# Nanobody design against an HxlR-type helix-turn-helix protein

The target was an HTH hxlR-type domain-containing protein from Actinomycetes.

Target sequence: MAARGGCKAVVADKWSMRVVSDLGAGPRRFTDLKRGLEGISQRMLTVTLRSLERDGIVTRTVLQVMPPNVTYELTPMGTAMLEAATPLLRWSTDYLPRITEARADYDARPGD

Starting nanobody, numbered sequentially: QVQLQESGGGLVQAGGSLRLSCVASGRTLSSDYNVWFRQAPGKERKFVAAILGRVTEYAESVKGRFTISRDNAKNTVHLQMNSLKPEDTAVYYCHSLDLATAEHYWGKGTQVTVSS

Computed backbone of the complex, before any changes:
Amino acid sequence: MAARGGCKAVVADKWSMRVVSDLGAGPRRFTDLKRGLEGISQRMLTVTLRSLERDGIVTRTVLQVMPPNVTYELTPMGTAMLEAATPLLRWSTDYLPRITEARADYDARPGD
Amino acid sequence: QVQLQESGGGLVQAGGSLRLSCVASGRTLSSDYNVWFRQAPGKERKFVAAILGRVTEYAESVKGRFTISRDNAKNTVHLQMNSLKPEDTAVYYCHSLDLATAEHYWGKGTQVTVSS
């Protein structure tokens, strides 16, 4: 199984950070995640969770109770990913006025 | 429509405490990057605290005195402000960033005034 080159960064999928962030508040069942992530399809949530589990960012736990309880939660790697993301998000919120101004200047240019 | 509504501001003596709340409608906050900002008269808006999942972040000037938290059942973000100082006087704004769309949402702000 070759792992060179093709490894996707978690941030390449637009839903990965929302899923990771929602799980940052604690363990969730699939239906709880889908309910909290407005606009995500069941298929997209399934694909996203599998990718995150494969990468070791999320763990899926089956508790042996009746009925069985299946939950998803962040691993320590997943928590570290949230911590690593905050400087970029802070940059985004700090620069929003400047970004908005730059967009307005660009959009006022004659059509190319 | 998405709306953020702050509450809990007011006048308090130095050394006192206040608890700010920000309730969202039209959007679930649990997966968002949520930030409290503040703006003193004539000054730029300044970062105070942020929460992403269970990860929290604080401006150096408030570390140890302020605590950000989120109550997902009530779709509410809180800012517990202890040991308040006159320099904490500002309008405090709740902010939310949707990580999928990059949309930013703002509340109207709540005034906090700390008297000496």
């Amino acid at each position: 199984m070759a792992a060179r080159g093709g490894c996707k960064a978690v941030v390449a999928d637009k839903w990965s950070m929302r899923v990771v962030s929602d799980l940052g508040a604690g363990p969730r069942r699939f239906t709880d995640l889908k309910r909290g992530l407005e606009g995500i399809s069941q298929r997209m949530l399934t694909v996203t969770l599998r990718s995150l589990e494969r990468d070791g960012i999320v763990t899926r736990t089956v508790l042996q109770v009746m009925p069985p309880n299946v939950t998803y939660e962040l691993t320590p790697m997943g928590t570290a990913m949230l911590e690593a993301a905050t400087p970029l998000l802070r940059w985004s919120t700090d620069y929003l006025p400047r970004i908005t101004e730059a967009r307005a200047d660009y959009d006022a240019r004659p059509g190319d | 429509q998405v709306q953020l509504q702050e509450s809990g501001g007011g006048l308090v003596q130095a050394g006192g405490s206040l608890r700010l709340s920000c309730v969202a409608s039209g959007r679930t906050l649990s997966s968002d990057y949520n930030v409290w900002f503040r703006q003193a008269p004539g000054k730029e808006r300044k970062f105070v605290a942020a929460i992403l999942g269970r990860v929290t972040e604080y401006a150096e000037s408030v570390k140890g005195r302020f605590t950000i938290s989120r109550d997902n059942a009530k779709n509410t973000v809180h800012l517990q402000m202890n040991s308040l100082k006159p320099e904490d006087t500002a309008v405090y704004y709740c902010h939310s960033l949707d990580l999928a769309t990059a949309e930013h949402y703002w509340g109207k702000g709540t005034q906090v005034t700390v008297s000496s």

All structures and effects described here were predicted by computation and judged at the modelled interface; none was measured.

## 1. R27->G/L52->N/H104->F

In the nanobody, CDR1 residue R27 lay near the like-charged target R18. L52 in CDR2 packed against target S21, L82, T86 and L89, and H104 in CDR3 against target T93 and L96.

The candidate ranked far worse than the start and yielded no reliable pose. Placing polar asparagine against two target leucines may have been costly, although the three substitutions could not be separated.

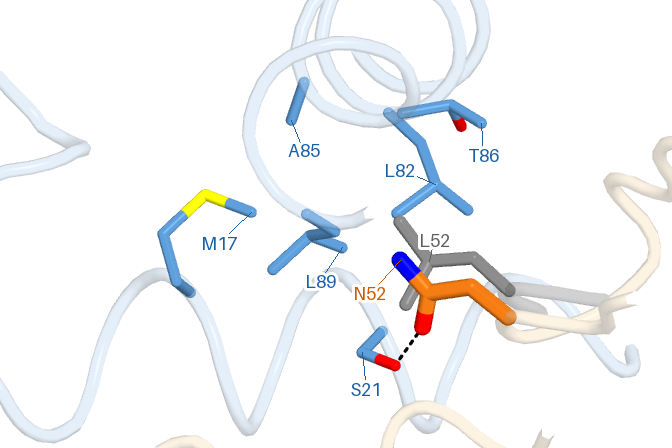
L52->N near target S21, L82, T86 and L89, with the old side chain gray, the new one orange and target residues blue. These views use one predicted model apiece and draw its polar contacts as dashes; the text follows the consensus of the predictions, so the two can differ.

## 2. S31->T/G53->A/A100->G

S31 in CDR1 contacted target R18 and D22 and made a backbone hydrogen bond to target S21. G53 in CDR2 only grazed the target, while A100 in CDR3 rested on target R18.

Predicted affinity was essentially unchanged, so the starting design was kept. T31 preserved the hydrogen bond and reached target L37, and A53 met target G24. Losses may have offset these gains, including the salt bridge from nanobody D98 to target R18.

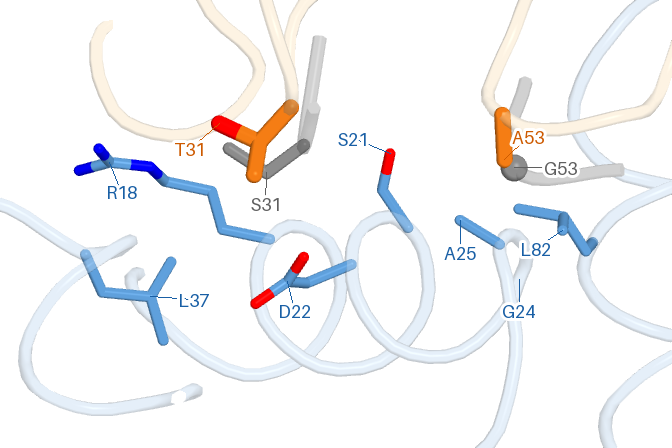
S31->T and G53->A with target S21, D22, G24 and L37.

## 3. G53->A/V55->I

Both positions lay in CDR2, where G53 made little contact and V55 packed against target L82 and E83.

This pair was predicted to improve binding and became the best design so far. A53 rested on target G24, I55 extended to target T86, and nanobody R54 moved its hydrogen bond from target G24 to the backbone of A25. The two added methyl groups probably filled space along the target helices.

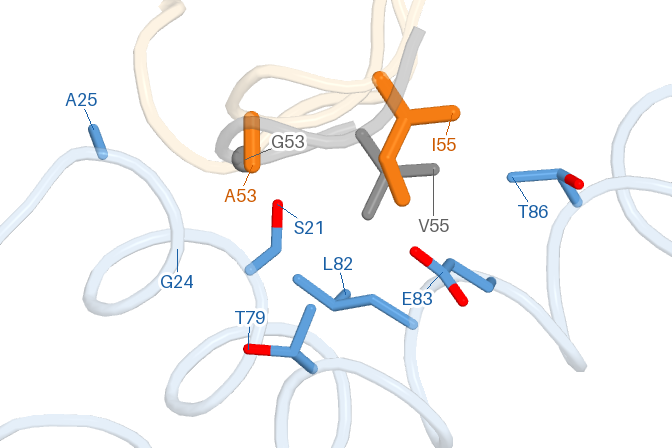
V55->I and G53->A with target G24, L82, E83 and T86.

## 4. A53->G/R54->K/A100->S

In CDR2, A53 contacted target G24, and R54 packed on target A25 and hydrogen-bonded to its backbone. A100 lay against target W15 and R18.

The predicted effect was neutral, and candidate 3 was retained. K54 formed a backbone hydrogen bond with target G24, and S100 bonded to the backbone of target K14. These may have compensated for looser packing at position 53 and loss of the salt bridge between nanobody D98 and target R18.

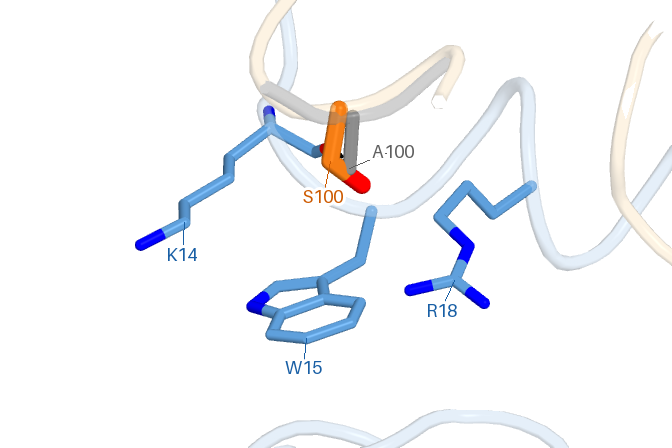
A100->S beside target K14, W15 and R18.

## 5. L52->F/L97->T/H104->R

L52 packed against target L82, T86 and L89. In CDR3, L97 brushed target L89, S92 and T93, and H104 contacted target T93 and L96.

The combination was computed to be strongly unfavorable. F52 gained target S21 but lost T86, T97 made no lasting contact, and R104 kept only target L96. All three thus gave up contacts along the same target helix, which plausibly loosened the fit.

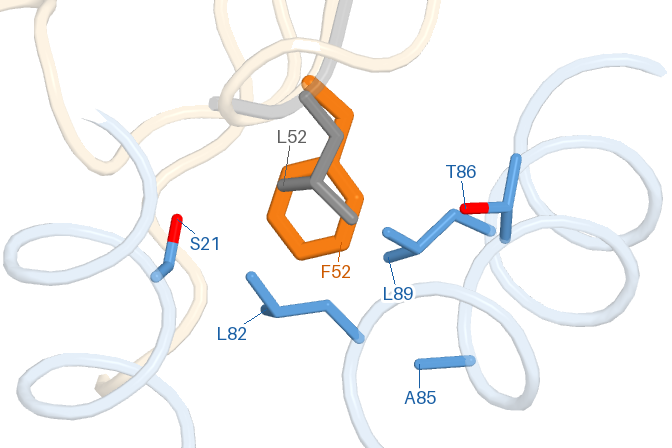
L52->F among target S21, L82, T86 and L89.

## 6. T28->N/L29->F/E57->D

In CDR1, T28 rested on target G36, while L29 had no stable target contact. E57 in CDR2 by now only skimmed target T86 and R90.

Predicted affinity was higher, and this candidate became the best design so far. D57 formed a salt bridge with target R90, whereas N28 made only glancing contacts and F29 none that persisted. The shorter acid may have positioned its charge better, though an indirect contribution from CDR1 remained possible.

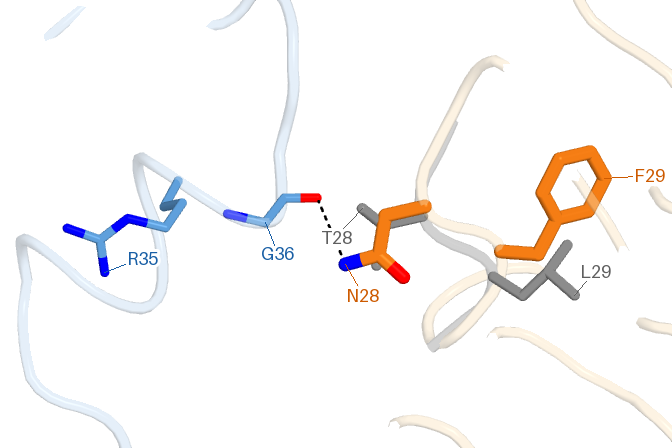
T28->N and L29->F near target R35 and G36.

## 7. S31->L/A53->G/I55->L

S31 hydrogen-bonded to target R18, made its backbone bond to target S21, and packed against S21 and D22. A53 contacted target G24, and I55 target L82 and E83.

The candidate ranked far worse, and no dependable pose emerged. Leucine may have fitted poorly in the polar site around position 31, but both CDR2 substitutions of candidate 3 had also been replaced.

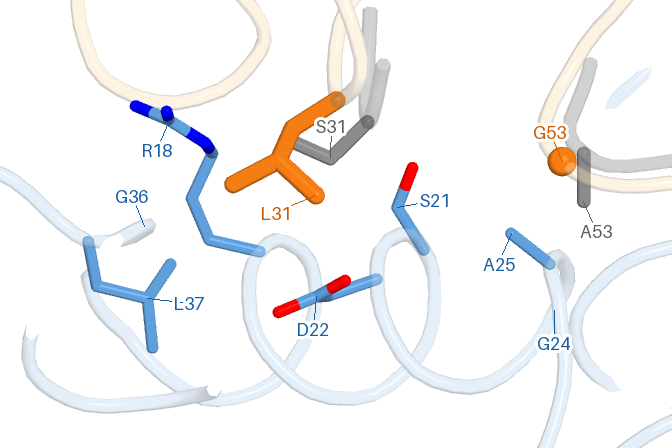
S31->L and A53->G with target R18, S21, D22 and G24.

## 8. S31->F/I55->L

This candidate placed an aromatic ring at S31, beside target R18, S21 and D22, and shifted the branch point of I55, which lay on target L82 and E83.

The predicted effect was strongly negative. F31 retained the backbone bond to target S21 but lost the hydrogen bond to R18, while L55 touched the same residues as before. These modest differences did not fully explain the drop; side-chain shape at either site may have mattered.

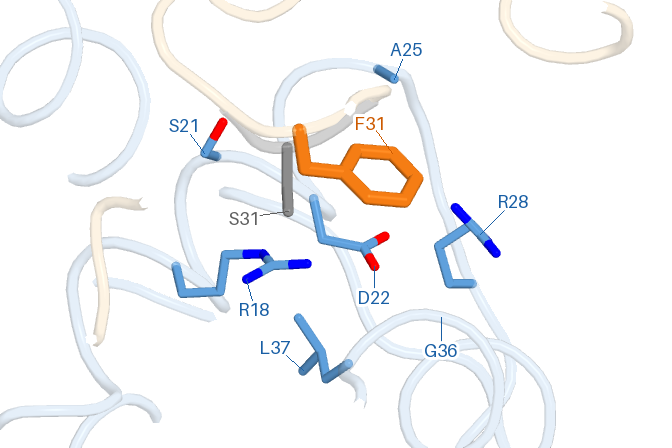
S31->F near target R18, S21, D22 and L37.

## 9. S31->I/Y58->M

S31, the hydrogen-bonding partner of target R18 and S21, was replaced together with Y58, a CDR2 residue in faint contact with target R90.

These substitutions were predicted to impair binding, and candidate 6 stayed in place. I31 kept the backbone bond and packed on target R18 and D22, while M58 had no consistent contact. Nanobody L99 and A100 lost packing on target R18 and W15, respectively, suggesting that a larger residue at 31 might disturb CDR3.

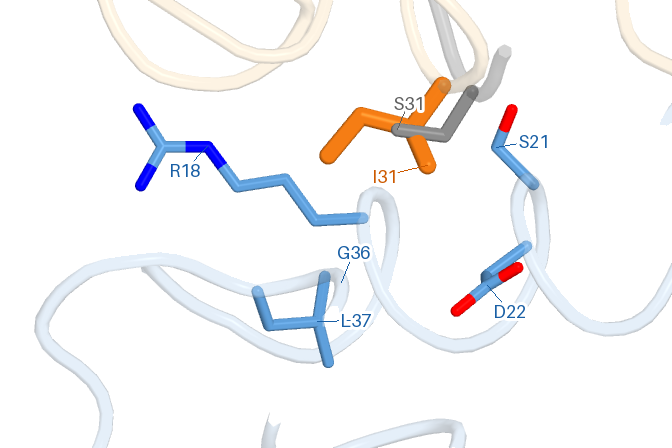
S31->I near target R18, S21 and D22.

## 10. S31->T/A100->G/E103->R

S31 occupied its site at target R18, S21 and D22, and A100 packed on target W15 and R18. E103 in CDR3 had no steady partner on the target.

The candidate ranked about level with the best design so far and was not adopted. T31 kept the backbone bond to target S21, G100 made only slight contact, and R103 found no partner. The salt bridge from nanobody D98 to target R18 again disappeared without a net penalty, suggesting that it was dispensable.

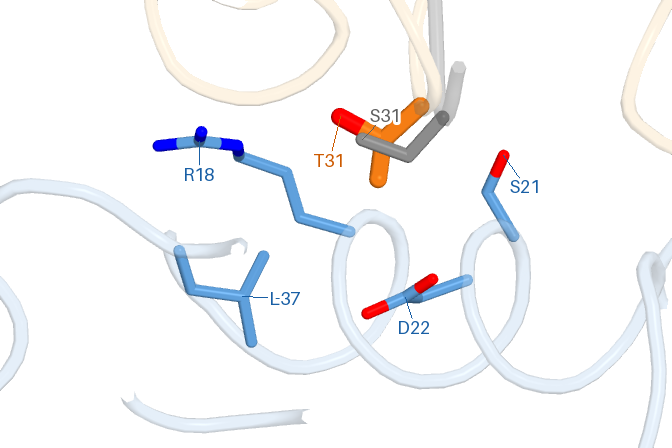
S31->T with target R18, S21, D22 and L37.

## 11. S31->T/N34->T/A100->G

The substitutions at S31, beside target S21, and A100, beside target W15 and R18, were repeated. They were joined by one at N34, a CDR1 residue without stable target contact.

This set was computed to be favorable and became the best design so far. T31 packed on target R18, S21 and D22, and T34 made no lasting contact. Elsewhere in the nanobody, V35 reached target T93, and framework R45 bonded to the backbone of target T93 and packed on P97. R27 no longer lay near target R18, although the D98 salt bridge was lost.

Since the other two substitutions had appeared in neutral candidates 2 and 10, T34 was the likeliest contributor, perhaps by adjusting how the nanobody was seated. It was never tested alone.

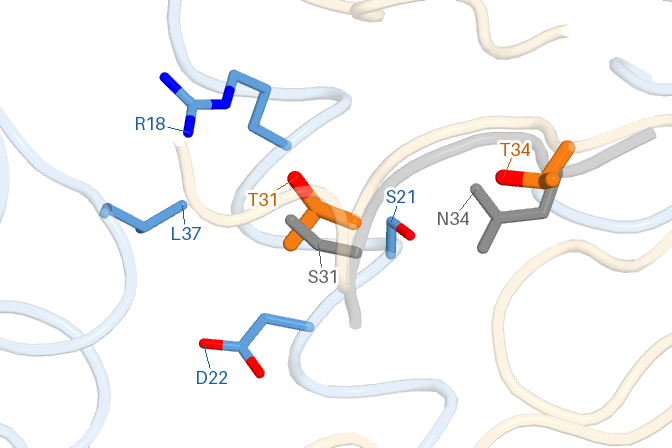
S31->T and N34->T with target R18, S21, D22 and L37.

## 12. N28->H/Y33->S/H95->S

N28 only grazed target G36 and E38. Y33 in CDR1 lay across target L89, R90 and T93, and H95 in CDR3 contacted target T93 and L96.

Predicted affinity was far lower, and the complex could not be modelled with confidence. Exchanging two rings for small serines probably removed much of the surface covering the target helix around T93.

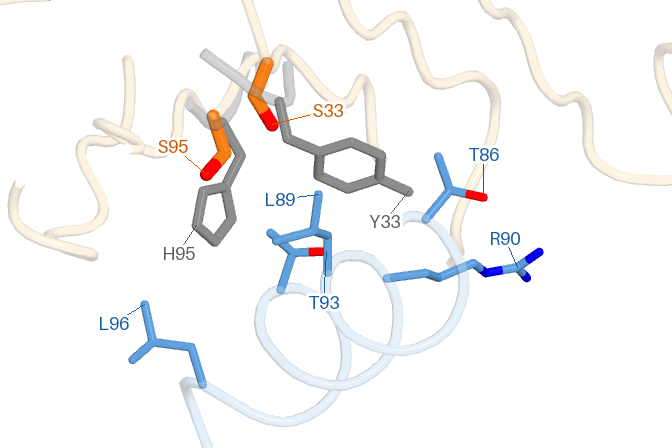
Y33->S and H95->S, laid onto the earlier design's pose, with target L89, R90, T93 and L96.

## 13. T31->K/V35->F/R54->I

T31 fitted against target R18, S21 and D22, and V35 against target T93. R54 hydrogen-bonded to the backbone of target G24 and packed on A25.

The candidate ranked far worse, with no trustworthy pose. Lysine brought length and positive charge near target R18, phenylalanine added bulk beside target T93, and isoleucine offered no side-chain hydrogen bond. Any of these could have been responsible.

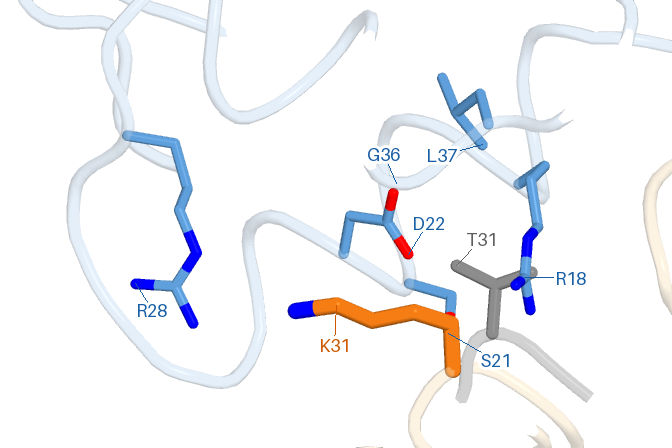
T31->K near target R18, S21 and D22.

## 14. S30->D/R54->K/L99->M

S30 in CDR1 lightly touched target S21, R54 engaged target G24 and A25, and L99 in CDR3 packed against target M17 and L89.

The predicted effect was negative. M99 added contact with target R18, but D30 had no steady partner, K54 lacked the bond to target G24, and framework W106 lost its packing on target L96. Lysine at 54 had kept a bond to G24 in neutral candidate 4, so losing that bond may have mattered more than the residue itself.

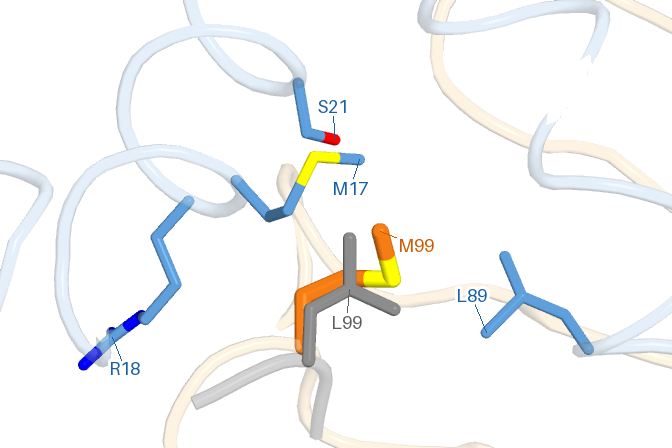
L99->M among target M17, R18, S21 and L89.

## 15. Y33->V/H95->S/G100->W

Y33 and H95 together covered target L89, R90, T93 and L96, while G100 made only marginal contact with target K14 and R18.

The substitutions were predicted to impair binding severely, and no credible pose was obtained. As in candidate 12, both rings had been removed, again suggesting that at least one was important. Tryptophan may also have crowded a position that had accepted alanine, serine and glycine.

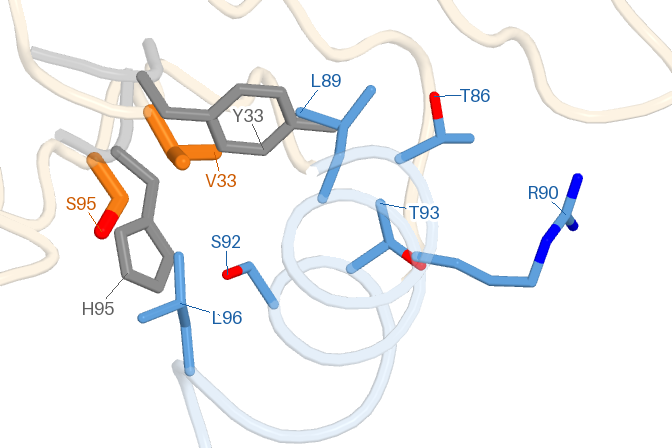
Y33->V and H95->S with target L89, R90, T93 and L96.

## 16. T31->K/L52->Y/L99->F

T31 packed on target R18, S21 and D22, L52 on target L82 and T86, and L99 on target M17 and L89.

The outcome was computed to be strongly unfavorable. K31 kept the backbone bond to target S21 but packed only on D22. Y52 gained a hydrogen bond to target S21 and wider packing, and F99 kept the partners of leucine. The contacts alone did not explain the decline, though three larger side chains may have strained the fit.

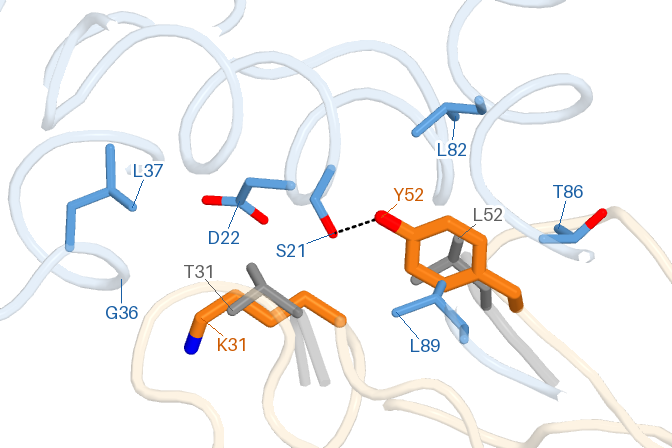
L52->Y and T31->K with target S21, D22, L82, T86 and L89.

## The final design and what the target favors

Candidate 11 was the best overall and ranked far better than the start, with a confidently predicted interface. It carried T28->N/L29->F/S31->T/N34->T/G53->A/V55->I/E57->D/A100->G.

Final sequence: QVQLQESGGGLVQAGGSLRLSCVASGRNFSTDYTVWFRQAPGKERKFVAAILARITDYAESVKGRFTISRDNAKNTVHLQMNSLKPEDTAVYYCHSLDLGTAEHYWGKGTQVTVSS

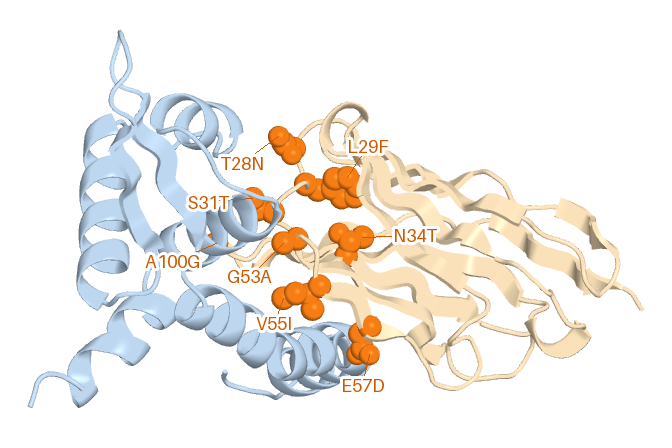
The final complex, with the target pale blue, the nanobody pale orange and side chains that differ from the start as orange spheres.

The predictions favored broad coverage of the target's helical surface from L82 to R98. Nanobody rings at Y33, H95 and H104 lay around target T93, supported by V35, L97 and framework F37, F47 and W106. Aliphatic L52, I55 and L99 covered target L82, T86, L89 and M17. Acidic D57 and E44 paired with target R90 and R98, while R54 and R45 hydrogen-bonded to the target backbone.

Small side chains were favored at the other contacts: serine or threonine at nanobody position 31, against target S21 and D22, and glycine, alanine or serine at 100. Threonine at 34 appeared to help indirectly.

Because substitutions came in groups, individual preferences remained inferences. The predictions nevertheless argued against larger residues at 31, aromatic or polar replacements for L52, leucine at 55, and removing the rings at 33 and 95 together.